# Editing a minibinder against a bacterial GrpB family protein

Target, a bacterial GrpB family protein: MRRIDVVDYRPEWPNEYRHEEGRLTSTLGECLVAVHHIGSTSVPGLAAKPVIDILLEVRDLEELDTYDSAMARLGYEVMGEFGIERRRFYRKGGDQRTHHVHAFPAGDEHVTRHLAFRDYLIAHPEVADEYDRLKRKIADEYRTDSDGYCGAKNDFVVHHEYLALAWFSNRTHTL

Starting binder: MPRLNVRLTNWEDFKEFAREYLKEAKEAGIPFEEAREEIFRNFWGDLEDIDFLEDMLKKLDKE

Computed backbone of the complex, before any changes:
Amino acid sequence: MRRIDVVDYRPEWPNEYRHEEGRLTSTLGECLVAVHHIGSTSVPGLAAKPVIDILLEVRDLEELDTYDSAMARLGYEVMGEFGIERRRFYRKGGDQRTHHVHAFPAGDEHVTRHLAFRDYLIAHPEVADEYDRLKRKIADEYRTDSDGYCGAKNDFVVHHEYLALAWFSNRTHTL
Amino acid sequence: MPRLNVRLTNWEDFKEFAREYLKEAKEAGIPFEEAREEIFRNFWGDLEDIDFLEDMLKKLDKE
């Protein structure tokens, strides 16, 4: 069973993201429409598992599938949808996970879902602080219990994703 | 195997769904990986910890 390894925010995470972004961009070329840093490591000051989550918007999923060997050469396991319709999921690092890559067609609702949550936490430091305290508390409580850890934070995430989507829609509409 | 088209967000409801689905899939000879795909398709909760979610499903499958 994987340890719950939640650490203080690391200032080097943005650079680690940019390094991998460069490798992905060089590898995937014109198939990529956009690349984003997502997840808790993309929110400055927020404690997180030290795993860089990367979101890709691609122009065509079947075209992306032709790059499976190239992704493997970058060190990624090619996981297919891994349960999320119209996703391509890749993970790197084996038992010492370093990166997750989530690819969707450009403009997919999951793209908005991830970006809204990230931007919401950045814009609402009080919410990010609450999330930080929650994650630290439950990581200590559920050190080797992924069921307990995931269960204890699920309601927080579901609630704030709902708020983030509403906020993001109004922010985007105003801008 | 039944195909539910819901977006489960409650953690205990999701776990109960997953446990029952894995039991039925095993009885039907459906591989774990195929069952996992359908289980995750119906979960609309926190997606950040997908490795931990997979670990939980593997544990339930062995019950």

All structures and binding effects described here were computed, not measured.

## Candidate 1: K15N and D51Y

In the starting binder, K15 formed a salt bridge with target D147, while D51 paired with target R91 and R97 and hydrogen-bonded to H100. Together, K15N and D51Y gave a large predicted loss. No reliable binding arrangement emerged, plausibly because both edits removed complementary charges.

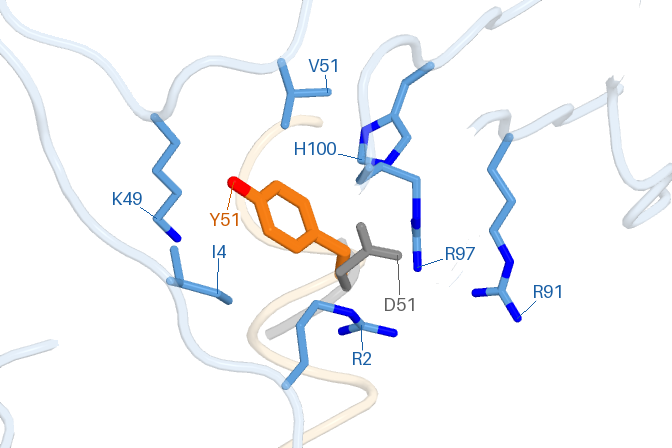
D51Y near target R91, R97 and H100, with the old side chain gray, the new one orange and target residues blue. In every panel, a dashed line is a polar contact in that particular model; the description keeps to bonds found in a majority of the models.

## Candidate 2: E37N and F40S

In the binder's second helix, E37 hydrogen-bonded to the backbone of target F82 and G83, and F40 lay against both residues. The candidate scored below the parent sequence. N37 only grazed G83, and S40 touched G83 alone, suggesting a cost to uncovering F82.

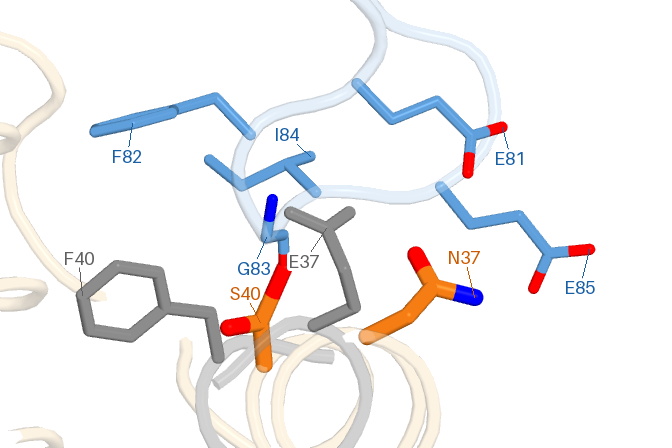
E37N and F40S beside target F82 and G83.

## Candidate 3: K15R and D49M

Binder K15 paired with target D147, and loop residue D49 with target K49 and K153. A predicted loss followed their replacement. R15 preserved its salt bridge, whereas neutral M49 merely rested against target C150 and K153, making the missing carboxylate the likelier cause.

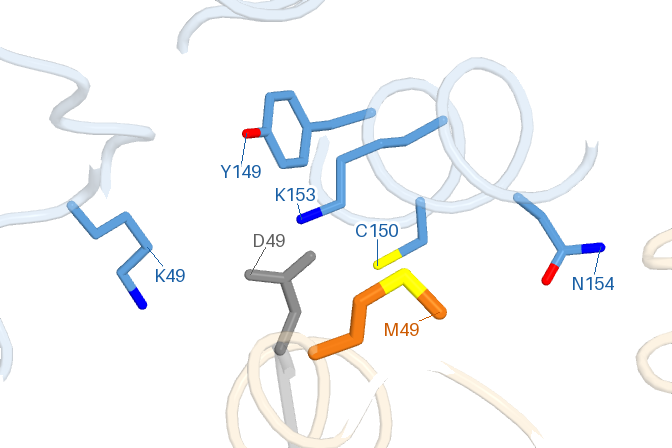
D49M near target K49, C150 and K153.

## Candidate 4: E37L and E48D

Binder E37 bonded to the target backbone, while E48 hydrogen-bonded to target S40 and Y131 and paired with K153. This candidate scored far below the parent sequence and could not be placed confidently. Leucine's side chain cannot hydrogen-bond and aspartate has a shorter reach, so either edit might have been responsible.

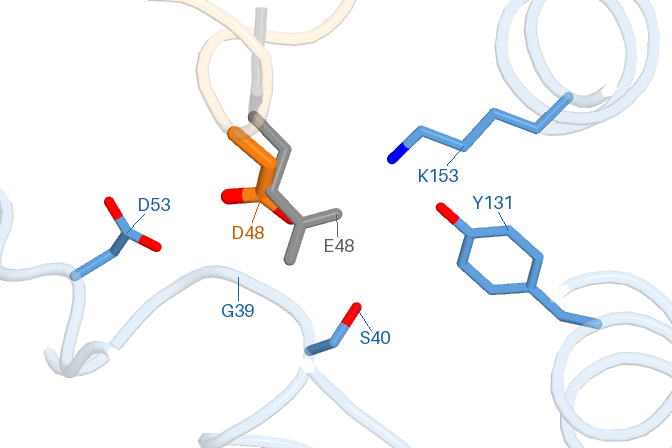
E48D near target S40, Y131 and K153.

## Candidate 5: T9I and D46G

Binder T9 touched target V158, D46 contacted target K153 and V157, and both made backbone hydrogen bonds to target N154. The result was a predicted loss. I9 retained its contacts, but G46 gave up the K153 salt bridge and the hydrogen bond. Glycine may also have loosened the loop.

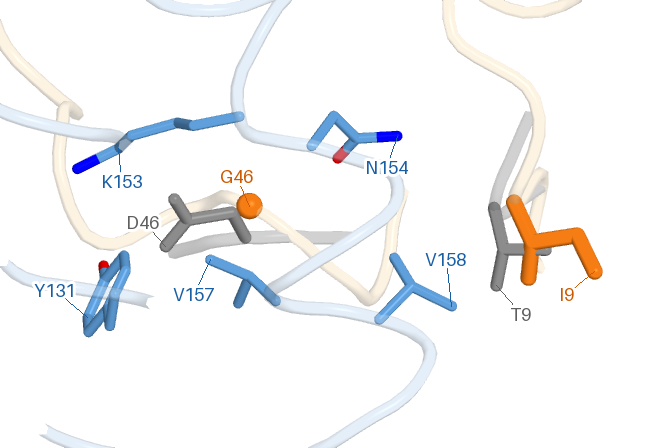
D46G and T9I beside target K153, N154, V157 and V158.

## Candidate 6: R36L and D49Q

Binder R36 leaned on target F82, while D49 bridged the two target lysines. The pair of edits scored below the parent sequence. L36 still reached F82, but Q49 formed neither salt bridge, and neighboring E48 lost its own to target K153. Charge again seemed important.

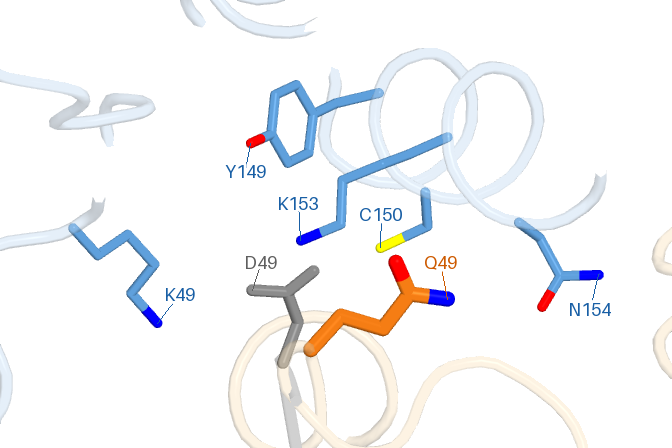
D49Q near target K49, C150 and K153.

## Candidate 7: E37D and W44D

Binder E37 bonded to the target backbone but sat near the like-charged target E81. Loop residue W44 lay against target E109, H110 and R113. These edits brought a predicted gain and entered the parent sequence. D44 formed a salt bridge with R113, while D37 touched target F82 without crowding E81. Added attraction, reduced repulsion or both may have helped.

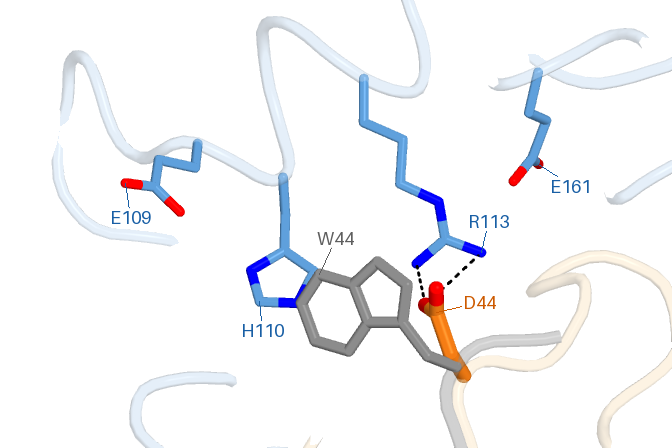
W44D beside target E109, H110 and R113.

## Candidate 8: F43Y and D49E

Binder F43 only brushed target N154, and D49 still paired with target K49 and K153. The predicted loss was large. Yet Y43 gained a hydrogen bond to N154, and E49 kept both salt bridges. Nearby contacts shifted, perhaps reflecting loop strain, but they did not clearly explain the drop.

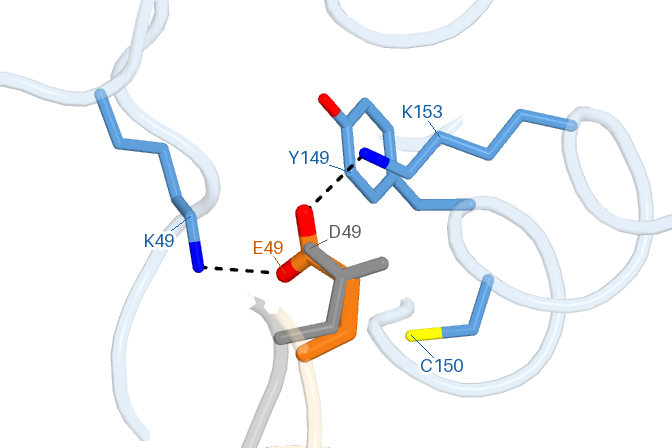
D49E near target K49 and K153.

## Candidate 9: N10Q and F43T

Binder loop residues N10 and F43 each made marginal contact with target N154. Their replacements scored far below the parent sequence. Neither held a steady contact, binder T9 lost its bond to N154, and D46 lost its hold on target K153 and V157. The original residues may have supported their neighbors' positions.

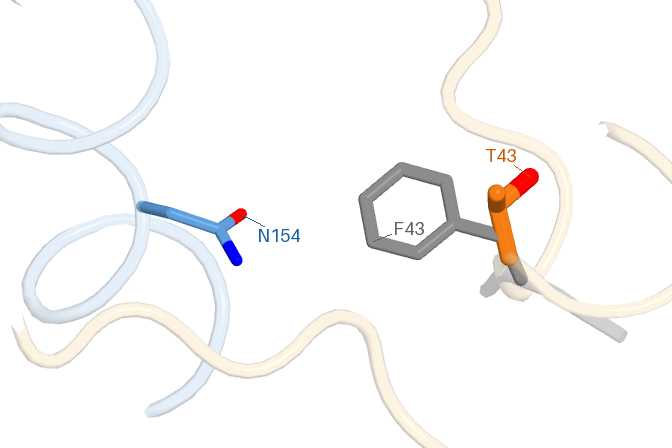
F43T beside target N154.

## Candidate 10: T9V and L53M

Binder T9 contacted target N154 and V158, and L53, in the third helix, touched target C150. The candidate scored about level with the parent sequence and was not adopted. V9 kept both contacts while M53 only skimmed C150, suggesting that the threonine hydroxyl was dispensable.

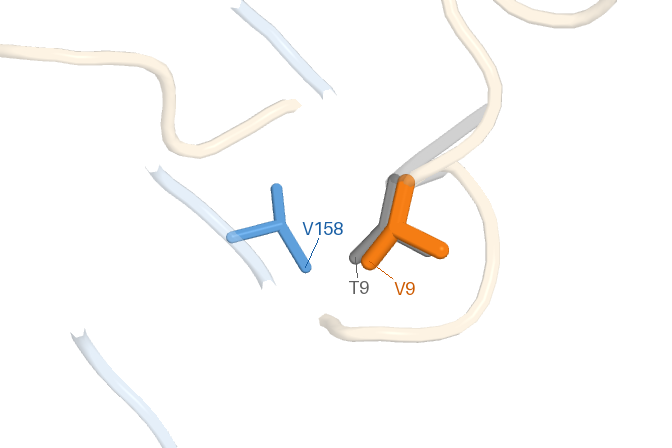
T9V beside target V158.

## Candidate 11: W11Y and D51Y

In the binder's first helix, W11 hydrogen-bonded to target D147 and covered C150, G151 and N154. Binder D51 engaged target R91, R97 and H100. A large predicted loss resulted, with no dependable model of the complex. Both candidates carrying D51Y behaved this way, casting suspicion on tyrosine at this basic site without isolating its effect.

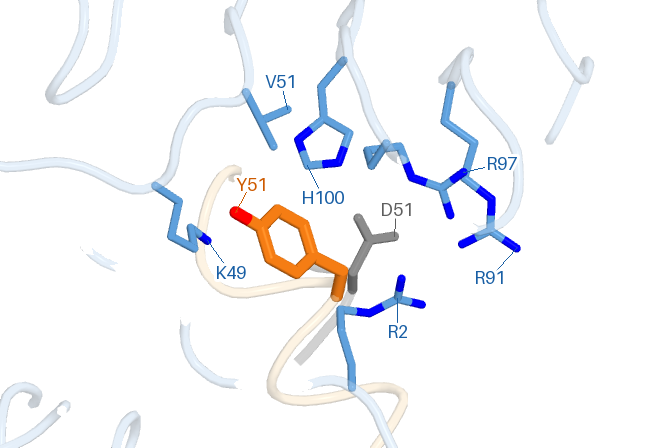
D51Y near target R91, R97 and H100, with the variant overlaid on the earlier design's pose.

## Candidate 12: F43H and D49N

Binder F43 lay at the edge of target N154, and D49 paired with both target lysines. This combination scored below the parent sequence. H43 remained peripheral, while N49 hydrogen-bonded to target K153, probably a poor substitute for the salt bridges.

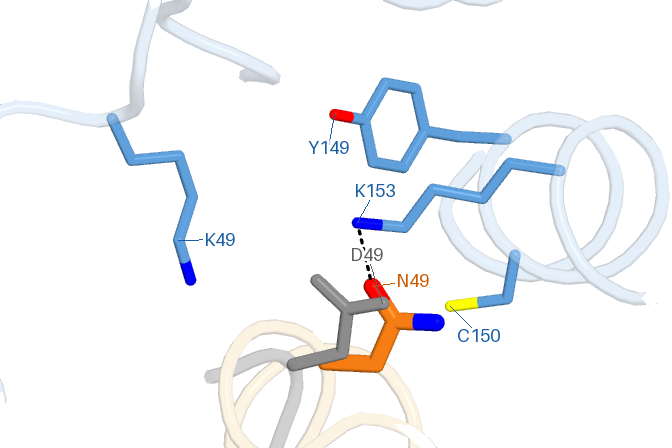
D49N near target K49, C150 and K153.

## Candidate 13: R7K and F40I

Binder R7 had no stable target contact in the parent sequence, and F40 rested on target F82. The outcome was a predicted gain, and both edits were carried forward. K7 also lacked a partner, but I40 reached target G83 as well as F82. Elsewhere, binder R3 paired with target E85 and D46 bonded to target N154, although D44 lost its salt bridge. Isoleucine may have fitted better, but an indirect effect of K7 remained possible.

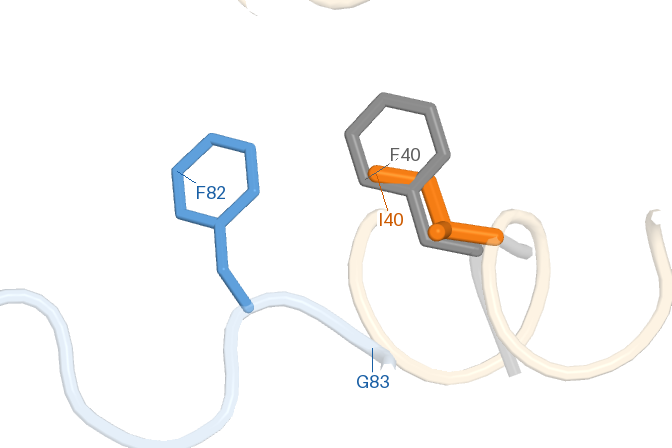
F40I beside target F82 and G83.

## Candidate 14: D46R and D61Y

Binder D46 paired with target K153 and contacted N154 and V157, whereas D61 had no lasting target contact. The candidate scored below the new parent sequence. Y61 stayed unengaged. R46 paired with target E161 instead but approached positively charged R113, apparently an unfavorable exchange.

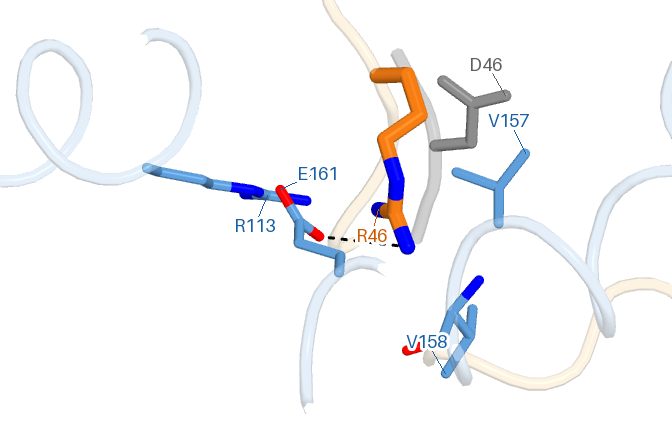
D46R near target R113, V157 and E161, with the old binder overlaid on the new pose.

## Candidate 15: N10S and D46R

Binder N10 lightly touched target N154, and D46 held its salt bridge to target K153. Here the predicted loss was large. R46 again lay near target E161 and R113, and binder E48 also lost its pairing with K153. S10 still grazed N154, so any added cost from serine was probably indirect.

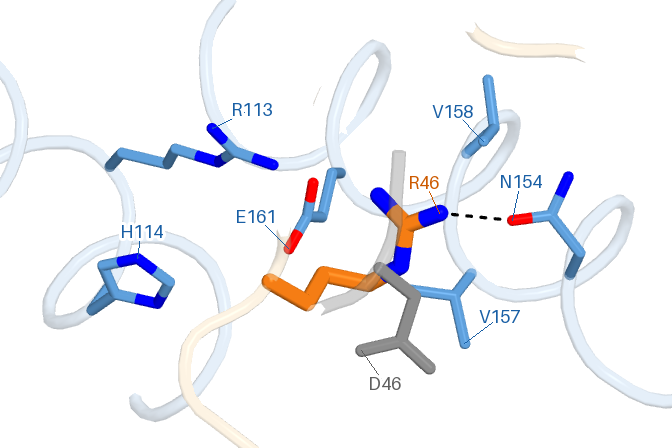
D46R near target R113, N154 and E161, with the old binder superimposed on the new pose.

## Candidate 16: M1L and D46N

Binder M1 had no consistent target partner, while D46 engaged target K153, N154 and V157. The edits produced a predicted loss. L1 remained free, and N46 kept every contact except the salt bridge. Because asparagine resembles aspartate in shape, this pointed toward a need for negative charge.

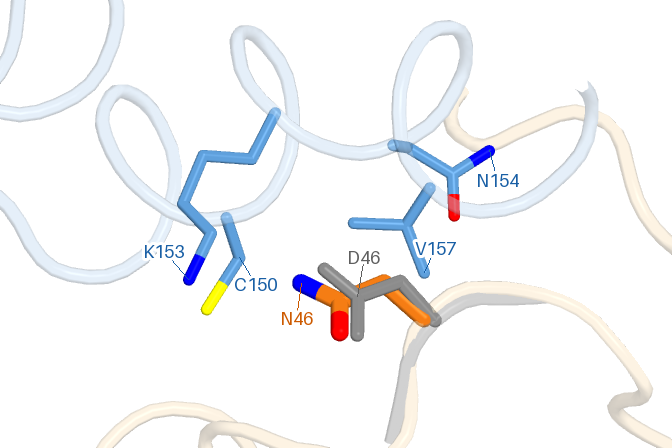
D46N beside target K153, N154 and V157.

## Candidate 17: L53V and D55F

On the binder's third helix, L53 scarcely reached target C150, and D55 paired with target R2. The candidate scored far below the parent sequence. V53 made no steady contact, and F55 lay against R2 without complementing its charge. Losing that salt bridge, along with binder D46's, probably contributed.

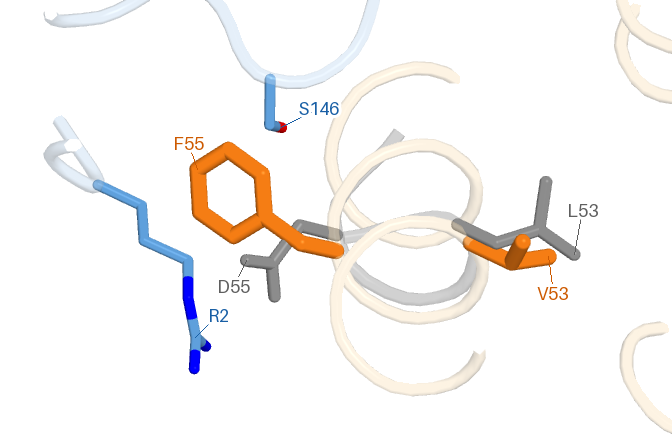
D55F and L53V with target R2 and S146.

## Candidate 18: I40F and E54D

Binder I40 covered target F82 and G83, while E54 touched F82 and paired with target R91. A large predicted loss followed. The restored F40 contacted only G83, and D54 kept F82 but seemed too short to reach R91. Both changes could have mattered.

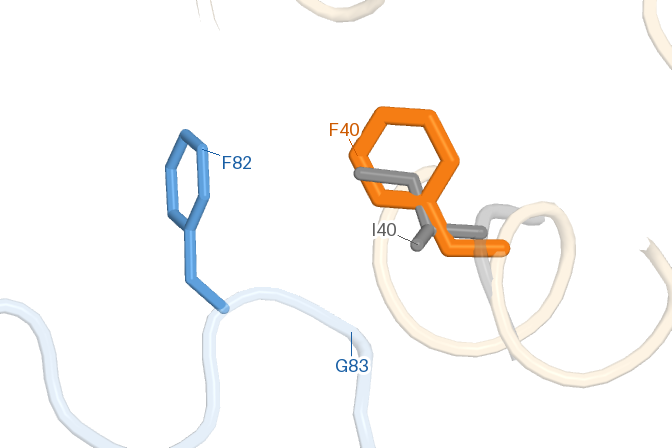
I40F beside target F82 and G83.

## Candidate 19: F43L and M56V

Binder F43 skirted target N154, and M56 rested on target D147. This candidate scored below the parent sequence. V56 touched both S146 and D147 on the target, but L43 had no stable contact and binder D46 lost its hold on N154. F43 may have helped shape the loop, though it was never edited alone.

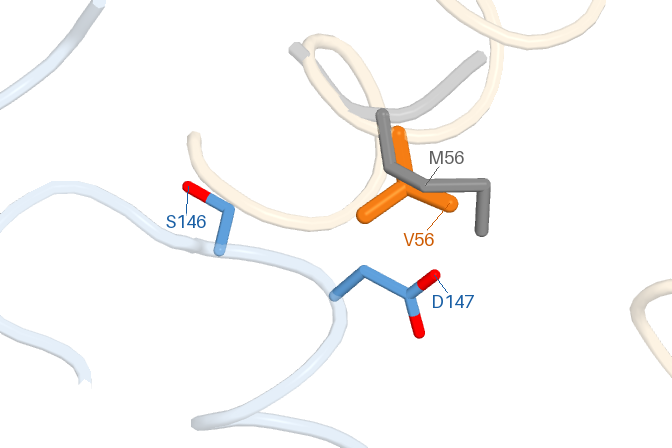
M56V beside target S146 and D147.

## The design with R7K, E37D, F40I and W44D

Candidate 13, which inherited the edits of candidate 7, was the best overall. It scored far above the starting binder, with a confidently predicted interface.

Final binder: MPRLNVKLTNWEDFKEFAREYLKEAKEAGIPFEEARDEIIRNFDGDLEDIDFLEDMLKKLDKE

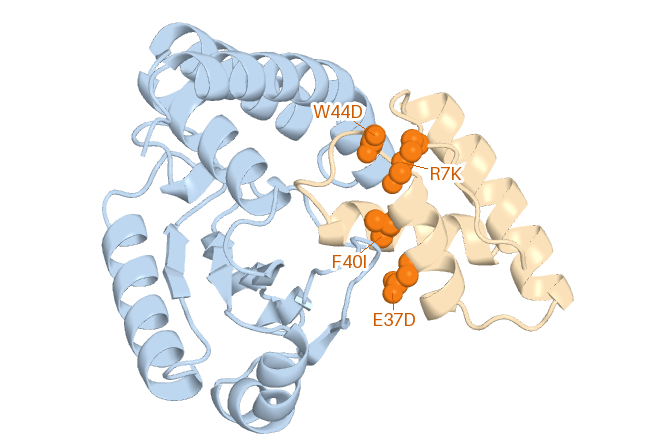
The final complex, with the target pale blue, the binder pale orange and side chains differing from the start as orange spheres.

## What the target wants from a binder

The predictions favored acidic binder residues facing the target's basic ones: D46 and E48 at K153, D49 at K49 and K153, D51 at R91 and R97, E54 at R91, and D55 at R2. Length appeared to matter too, since E48D, D49E and E54D each accompanied a large predicted loss.

Nonpolar contacts completed the modelled interface. Binder W11 and F52 covered the target helix around C150, I50 met target F82 and F89, and L47 met target I84. The favored design also placed aspartate at binder position 37 and isoleucine at 40, beside target F82 and G83, with aspartate replacing tryptophan at 44.

The predictions argued against neutralizing, reversing or resizing the acids from binder position 46 through 55, uncovering target F82, or treating lightly contacting residues such as binder N10 and F43 as freely replaceable. Because every candidate carried two edits, these preferences for individual positions remained inferences.